Mutating an antibody against a rhodanese domain-containing protein

The target is a bacterial rhodanese domain-containing protein: MEFEITVIEAFERMQKSEELQLLDLRPAQDFQKKSIPGFVNLPMSELSAELGQLGGKKTTLLLCEDGSKSHQARVLLEACGYPSLVIRGGMKDWEGIIEPALGDI

The starting antibody Fv, numbered sequentially along each chain: VH: EVQLQQSGPELEKPGASVKISCMASGYTSTYVLYNWVKQSNGKSLEWIGNIFPGNGNTRYNQKFKDKATLTVDKSSSTAYMQLKSLTSEDSAVYYCARWNFDGENGGEEEYWGQGTSVTVSS VL: DIVMTQSPATLSVTPGDRVSLSCRASQSIGIALHWYQQKSHESPRLLIKYASESGIPSRFSGSGSGSDFTLSINSVEPEDVGVYYCQNLGRYGYTFGSGTKLEIK

A model of the two together, with the target as the first chain:
């Protein structure tokens, strides 16, 4: 799928020192409770005001709780000319797939 | 309240060009998209493309890239679509839709114009 | 191009009925799907965002992900008469389905 990436693929790309912009679109209080190292919190309500802060050539990976806010952000970013990918399943998939794997390591 | 007023009906001959306007009234923001949609026979909907007024970036449905040109005049809060080389297949109702991404609570809001009828005859 | 197939083409119902309208994408689109309502002589109106965000009024709900999507109306009202369209929000074009016409018997 041309606009989504799995949590496994996202994790792999993050390990490769790829130039990525990692945005967590969840409300700040959810980010404070639990966040993924390397992600910057930019709640969806603040995204439009902060477009000028985004790296224009870096691929942006978009994280939300379950994917809906990430797709809204993708639609806006694509229309502005910024490359972006939705992390499929968001924080829920990360917790269900990546975190158990990390606990075995 | 945001309202979108489109220009009036057009009757044209084959080969002509037409420019449809879509004027927004109320709050104006740079964090919006103007989408254009064609409706044929009162039923079929086709996305034509969109424009981001903030930096002028445009995206087109491949089918319409040689037919439609999207522009915006930020000072008047007006989006435009020009259709060139008209044929009978271009006879349709054309809508502008303004997708607002800085709505209350960070929500996406959509506003639609009333539509512009284009009739191509010969 | 992603083809959006809606069924049925026409649905005749009695007020108070619970109904479901189907939309199928030719490729997986995740949750990148909107539902619209268009009443006679009106512009389309956004009803459901991103497959399942809450509809207005609340009797409308959306479900599904990937390639199979459903719009449900819990109890049909006479004012619900119109045509319902699904729209793909994919990277290469925001294609619409052909619509389902909802009628009162």

All structures and effects described here are computed predictions, not measurements.

1. What does light-chain Ser28→Phe do in CDR-L1, where the serine only grazes target Met1? Prediction: The mutation is harmless, but no improvement. The ring rests against Met1 and light-chain Ile29 picks up target Phe3, yet this extra contact at the target's terminus seems to count for little. The parent sequence is unchanged.

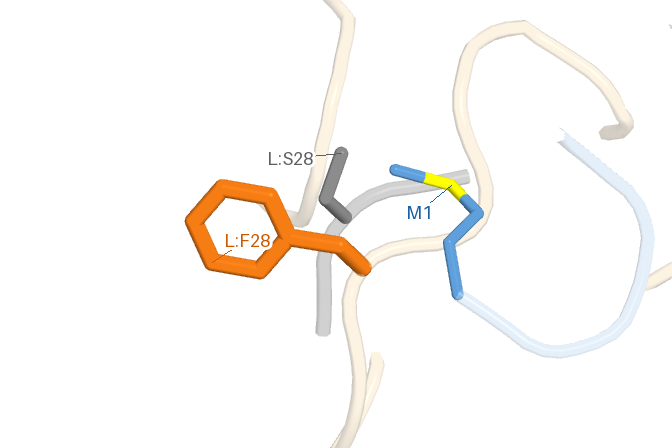
Light-chain Ser28→Phe near target Met1, with the old side chain gray, the new one orange and target residues blue. Here and below, any dashes link polar atoms that lie close in one sampled model; the text follows the consensus of the predictions, so the two can differ.

2. Heavy-chain Asn105, in CDR-H3, has no stable contact with the target. What happens with Asn105→Asp? Prediction: Binding is predicted to improve, and this mutant becomes the parent sequence. The aspartate adds a negative charge at nearly the same size, but only brushes target Met44 and Ser45, so the contacts leave the gain unexplained.

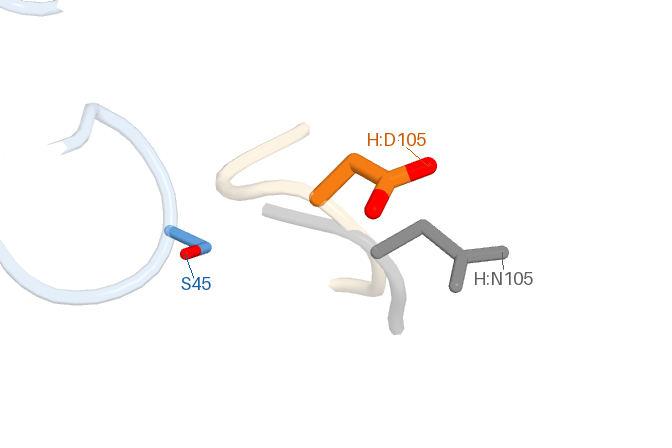
Heavy-chain Asn105→Asp beside target Ser45.

3. How does light-chain Ser28→Glu fare, now that this CDR-L1 serine makes no lasting target contact? Prediction: It is expected to be harmless, with no gain, and is not kept. Glutamate just skims target Met1. With both a ring and an acid tolerated, the position looks peripheral.

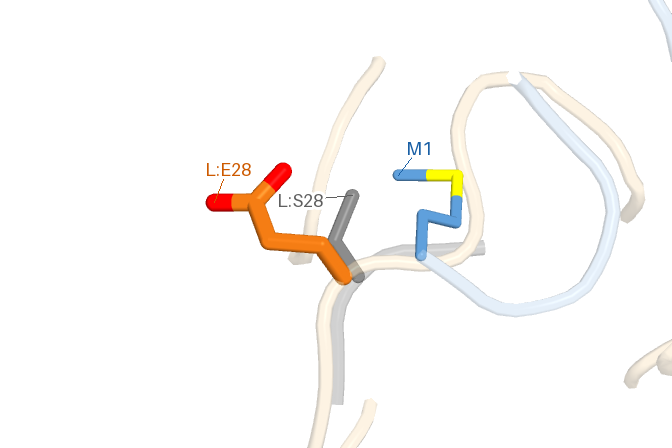
Light-chain Ser28→Glu near target Met1.

4. In CDR-H2, heavy-chain Phe52 lies against target Cys80. What comes of Phe52→Tyr? Prediction: Computed binding stays about level, and the parent sequence stands. Tyrosine retains Cys80 and also reaches target Leu51, so there appears to be room for its hydroxyl.

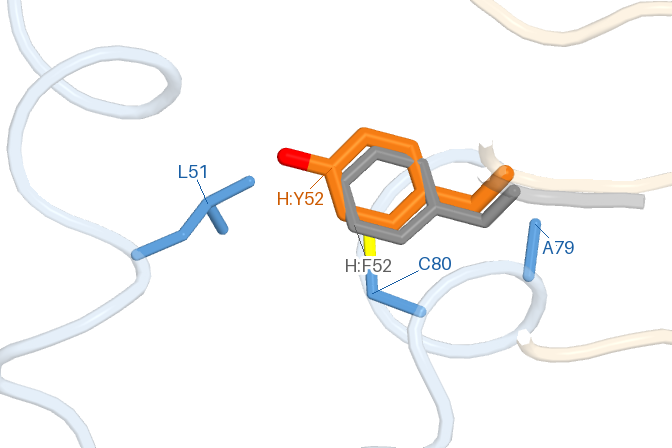
Heavy-chain Phe52→Tyr with target Leu51, Ala79 and Cys80.

5. What about light-chain Arg91→Val in CDR-L3? The arginine packs against target Phe3 and Glu78, forms a salt bridge with Glu78, and hydrogen-bonds to the backbone of target Glu2 and Ser84. Prediction: This is predicted to impair binding and is dropped. Valine holds only Phe3, although heavy-chain Arg59 takes over the salt bridge. A short, uncharged side chain probably cannot span this polar patch.

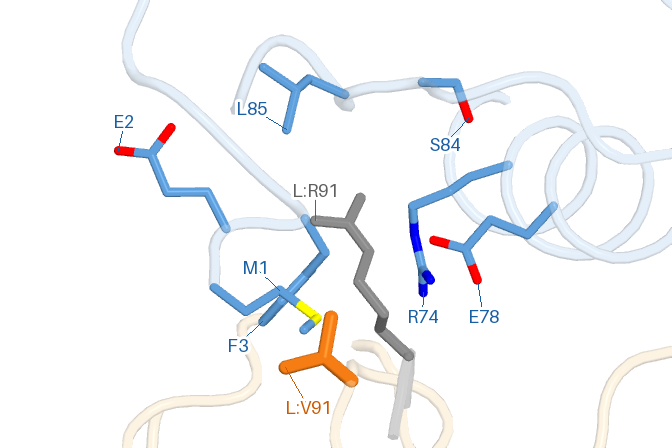
Light-chain Arg91→Val among target Glu2, Phe3, Glu78 and Ser84.

6. And what does light-chain Arg91→Lys do to that same network around target Glu2, Phe3, Glu78 and Ser84? Prediction: The swap is harmless but brings no advance, so arginine stays. Lysine lies against target Met1 and Glu78, while heavy-chain Arg59 again supplies the salt bridge. Taken with valine, this suggests that length and positive charge matter more than arginine's particular hydrogen bonds.

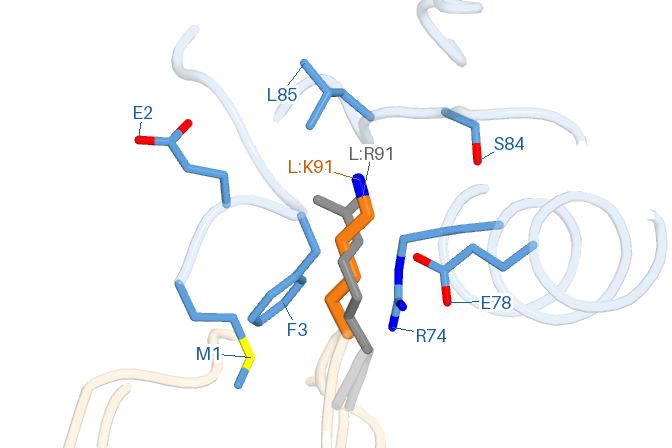
Light-chain Arg91→Lys among target Met1, Phe3, Glu78 and Ser84.

7. What follows from heavy-chain Leu33→Arg/light-chain Leu89→Ala? The first leucine, in CDR-H1, sits against target Ala79; the second, in CDR-L3, hydrogen-bonds through its backbone to target Arg74. Prediction: The pair is predicted to be very harmful and is discarded. No reliable binding arrangement emerges. A charge may suit the small, nonpolar Ala79 poorly, or alanine may leave CDR-L3 less supported; the two effects cannot be separated.

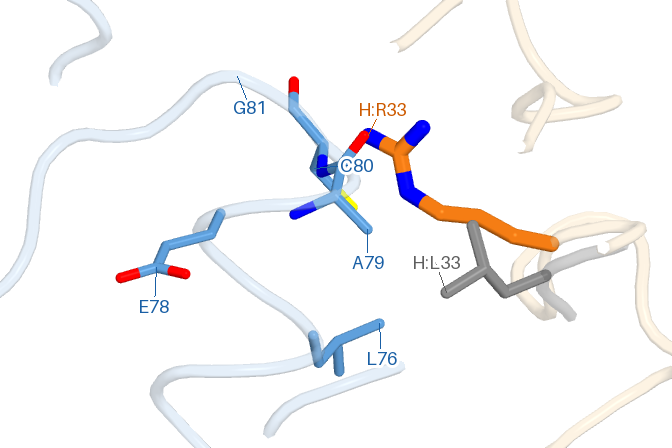
Heavy-chain Leu33→Arg, laid onto the earlier design's pose, near target Glu78, Ala79 and Cys80.

8. Heavy-chain Leu33 and Phe52 cover target Ala79 and Cys80, respectively. How does Leu33→Ser/Phe52→Trp turn out? Prediction: Modelled binding is severely impaired, leaving the parent sequence in place. The complex is too uncertain to read contacts from. Serine may give up useful nonpolar packing and tryptophan may crowd the site, but neither was tried alone.

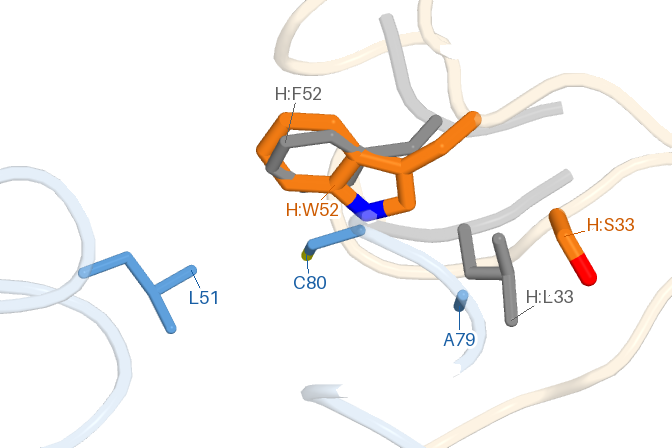
Heavy-chain Leu33→Ser/Phe52→Trp with target Leu51, Ala79 and Cys80.

9. What is the effect of heavy-chain Phe52→Tyr/light-chain Ile31→Leu? Phe52 meets target Cys80, while Ile31, in CDR-L1, leans on target Ser68 and His71. Prediction: The combination is predicted to be helpful, and both mutations enter the parent sequence. Tyrosine again adds target Leu51, and leucine keeps isoleucine's partners. Since tyrosine alone changed little, leucine's different branching may fit the target helix better, either by itself or together with the tyrosine.

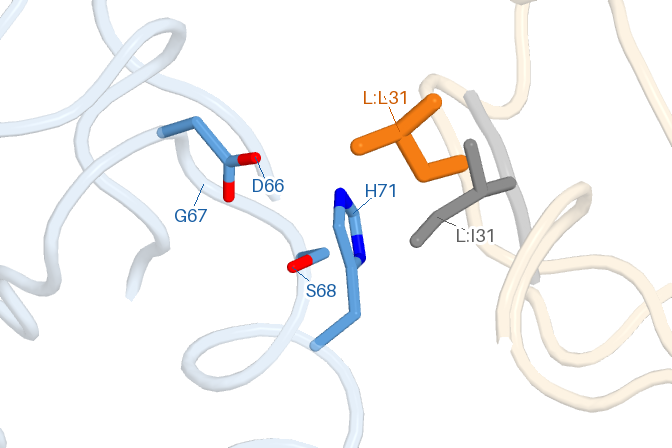
Light-chain Ile31→Leu beside target Ser68 and His71.

10. Light-chain Ala32, in CDR-L1, nestles against target Phe3 and His71. What does Ala32→Asp bring? Prediction: It is harmful to predicted binding and is not adopted. Aspartate gains a hydrogen bond to His71 and a salt bridge with target Arg74, but loses Phe3, and heavy-chain Phe101, Gly106 and Glu108 all let go of target Gln72. The new polar pairs probably do not repay the cost of burying a charge and disturbing CDR-H3.

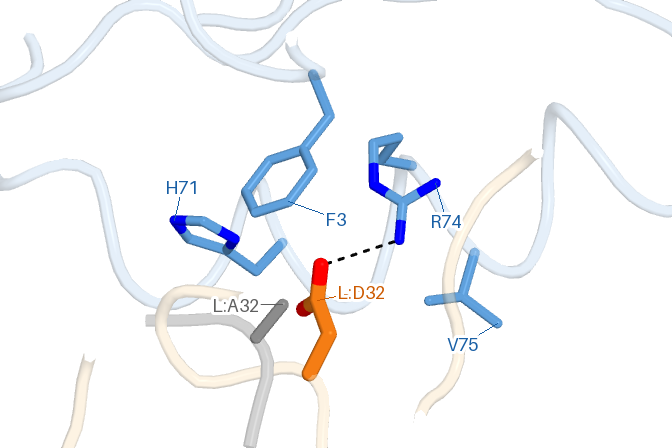
Light-chain Ala32→Asp among target Phe3, His71 and Arg74.

11. What happens with light-chain Ile29→Val/Ala32→Asp in CDR-L1, where both original residues touch target Phe3 and Ala32 also meets His71? Prediction: This mutant is expected to impair binding and is set aside. Valine hardly reaches Phe3. Aspartate keeps that contact this time and bonds to target His71 and Arg74, but heavy-chain Phe101 and Gly106 again lose target Gln72. Aspartate alone was harmful, so valine need not be the cause.

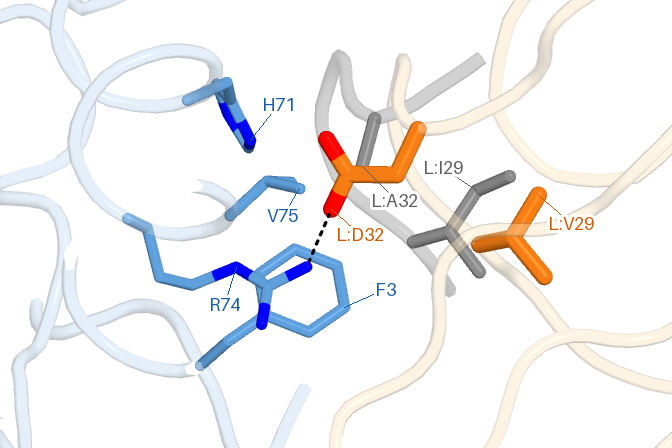
Light-chain Ile29→Val/Ala32→Asp with target Phe3, His71 and Arg74.

12. The backbone of heavy-chain Gly106, in CDR-H3, hydrogen-bonds to target Gln72. How does Gly106→Ala fare? Prediction: The added methyl is predicted to be harmful, so glycine remains. Alanine makes no consistent target contact. The loop may need glycine's backbone freedom to present that hydrogen bond.

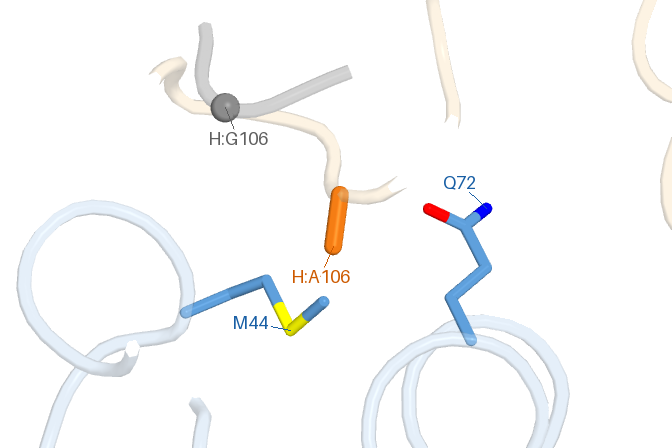
Heavy-chain Gly106→Ala near target Met44 and Gln72, with the old binder laid onto the new pose.

13. What does light-chain Tyr94→Met do in CDR-L3, where the tyrosine makes only glancing contact with target Val75? Prediction: A large impairment of binding is predicted, and the mutation is rejected. Methionine grazes Val75 too, so direct contact does not explain the drop. Heavy-chain Phe101 and Glu108 lose target Gln72, hinting that the ring supports the neighboring loops.

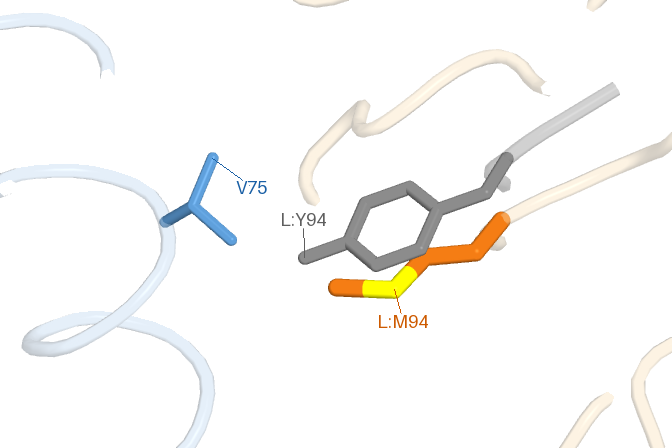
Light-chain Tyr94→Met near target Val75.

14. What results from heavy-chain Glu109→Met/light-chain Ile29→Val? Glu109, in CDR-H3, has no regular target partner, and Ile29 rests on target Phe3. Prediction: The pair is predicted to impair binding, and the parent sequence is retained. Methionine finds no partner and valine keeps Phe3, yet heavy-chain Phe101, Gly106 and Glu108 lose target Gln72. An indirect effect on CDR-H3 is plausible, though neither mutation can be singled out.

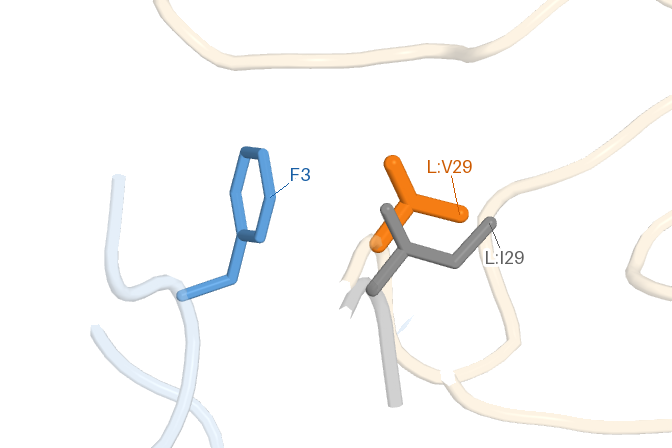
Light-chain Ile29→Val beside target Phe3.

15. How does heavy-chain Glu109→Met/light-chain Ala32→Asp behave, given that Glu109 lacks a stable target contact and Ala32 sits against target Phe3 and His71? Prediction: This mutant is predicted to be strongly harmful and is not carried forward. The antibody shifts on the target. Aspartate pairs only with target Arg74, methionine still has no steady partner, and heavy-chain Phe101 and Glu108 lose target Gln72. The drop exceeds that for aspartate alone, suggesting that methionine adds to the damage.

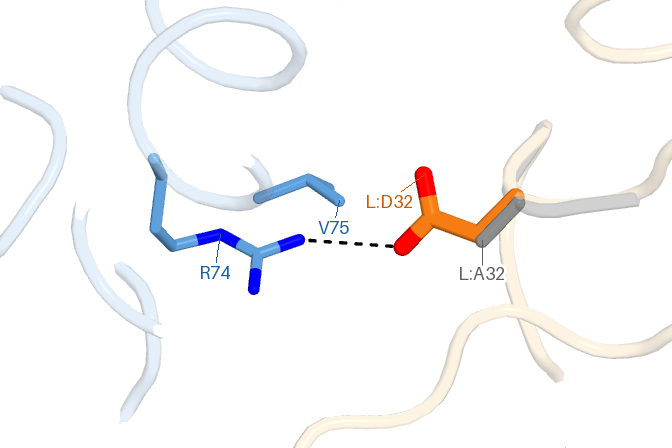
Light-chain Ala32→Asp near target Arg74 and Val75, with the old binder laid onto the new pose.

The best design overall is mutant 9, which carries heavy-chain Phe52→Tyr/Asn105→Asp and light-chain Ile31→Leu. It is predicted to bind better than the starting antibody, with a confidently modelled interface: VH: EVQLQQSGPELEKPGASVKISCMASGYTSTYVLYNWVKQSNGKSLEWIGNIYPGNGNTRYNQKFKDKATLTVDKSSSTAYMQLKSLTSEDSAVYYCARWNFDGEDGGEEEYWGQGTSVTVSS VL: DIVMTQSPATLSVTPGDRVSLSCRASQSIGLALHWYQQKSHESPRLLIKYASESGIPSRFSGSGSGSDFTLSINSVEPEDVGVYYCQNLGRYGYTFGSGTKLEIK

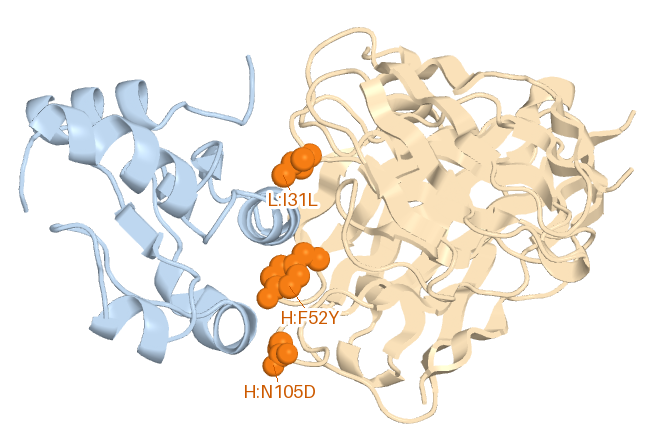
The final complex, with the target pale blue, the antibody pale orange and side chains that differ from the start as orange spheres.

So what does this target want? The predictions favor nonpolar and aromatic cover along its helix from Ser68 to Cys80. On the heavy chain, that means Leu33 on target Ala79, tyrosine or phenylalanine at 52 on Cys80, Trp99 on Val75, and Phe101 on Gln72 and Leu76. On the light chain, it means Leu31, a small uncharged Ala32 and Tyr50 around target His71.

Among polar contacts, the predictions favor a long, positive side chain at light-chain 91 near target Glu78, and glycine at heavy-chain 106 bonding to target Gln72. Heavy-chain Asn55 and Asn57 also hydrogen-bond to the target backbone, though they were never varied. Heavy-chain Asp105 and light-chain Tyr94 are favored despite little direct contact, while light-chain 28 seems permissive.

The changes to avoid are aspartate at light-chain 32, valine at light-chain 91 and methionine at light-chain 94. Replacing heavy-chain Leu33 or Glu109 looks risky too, though both were changed only in pairs. The recurring warning sign is CDR-H3 losing its hold on target Gln72, even when a new salt bridge appears elsewhere.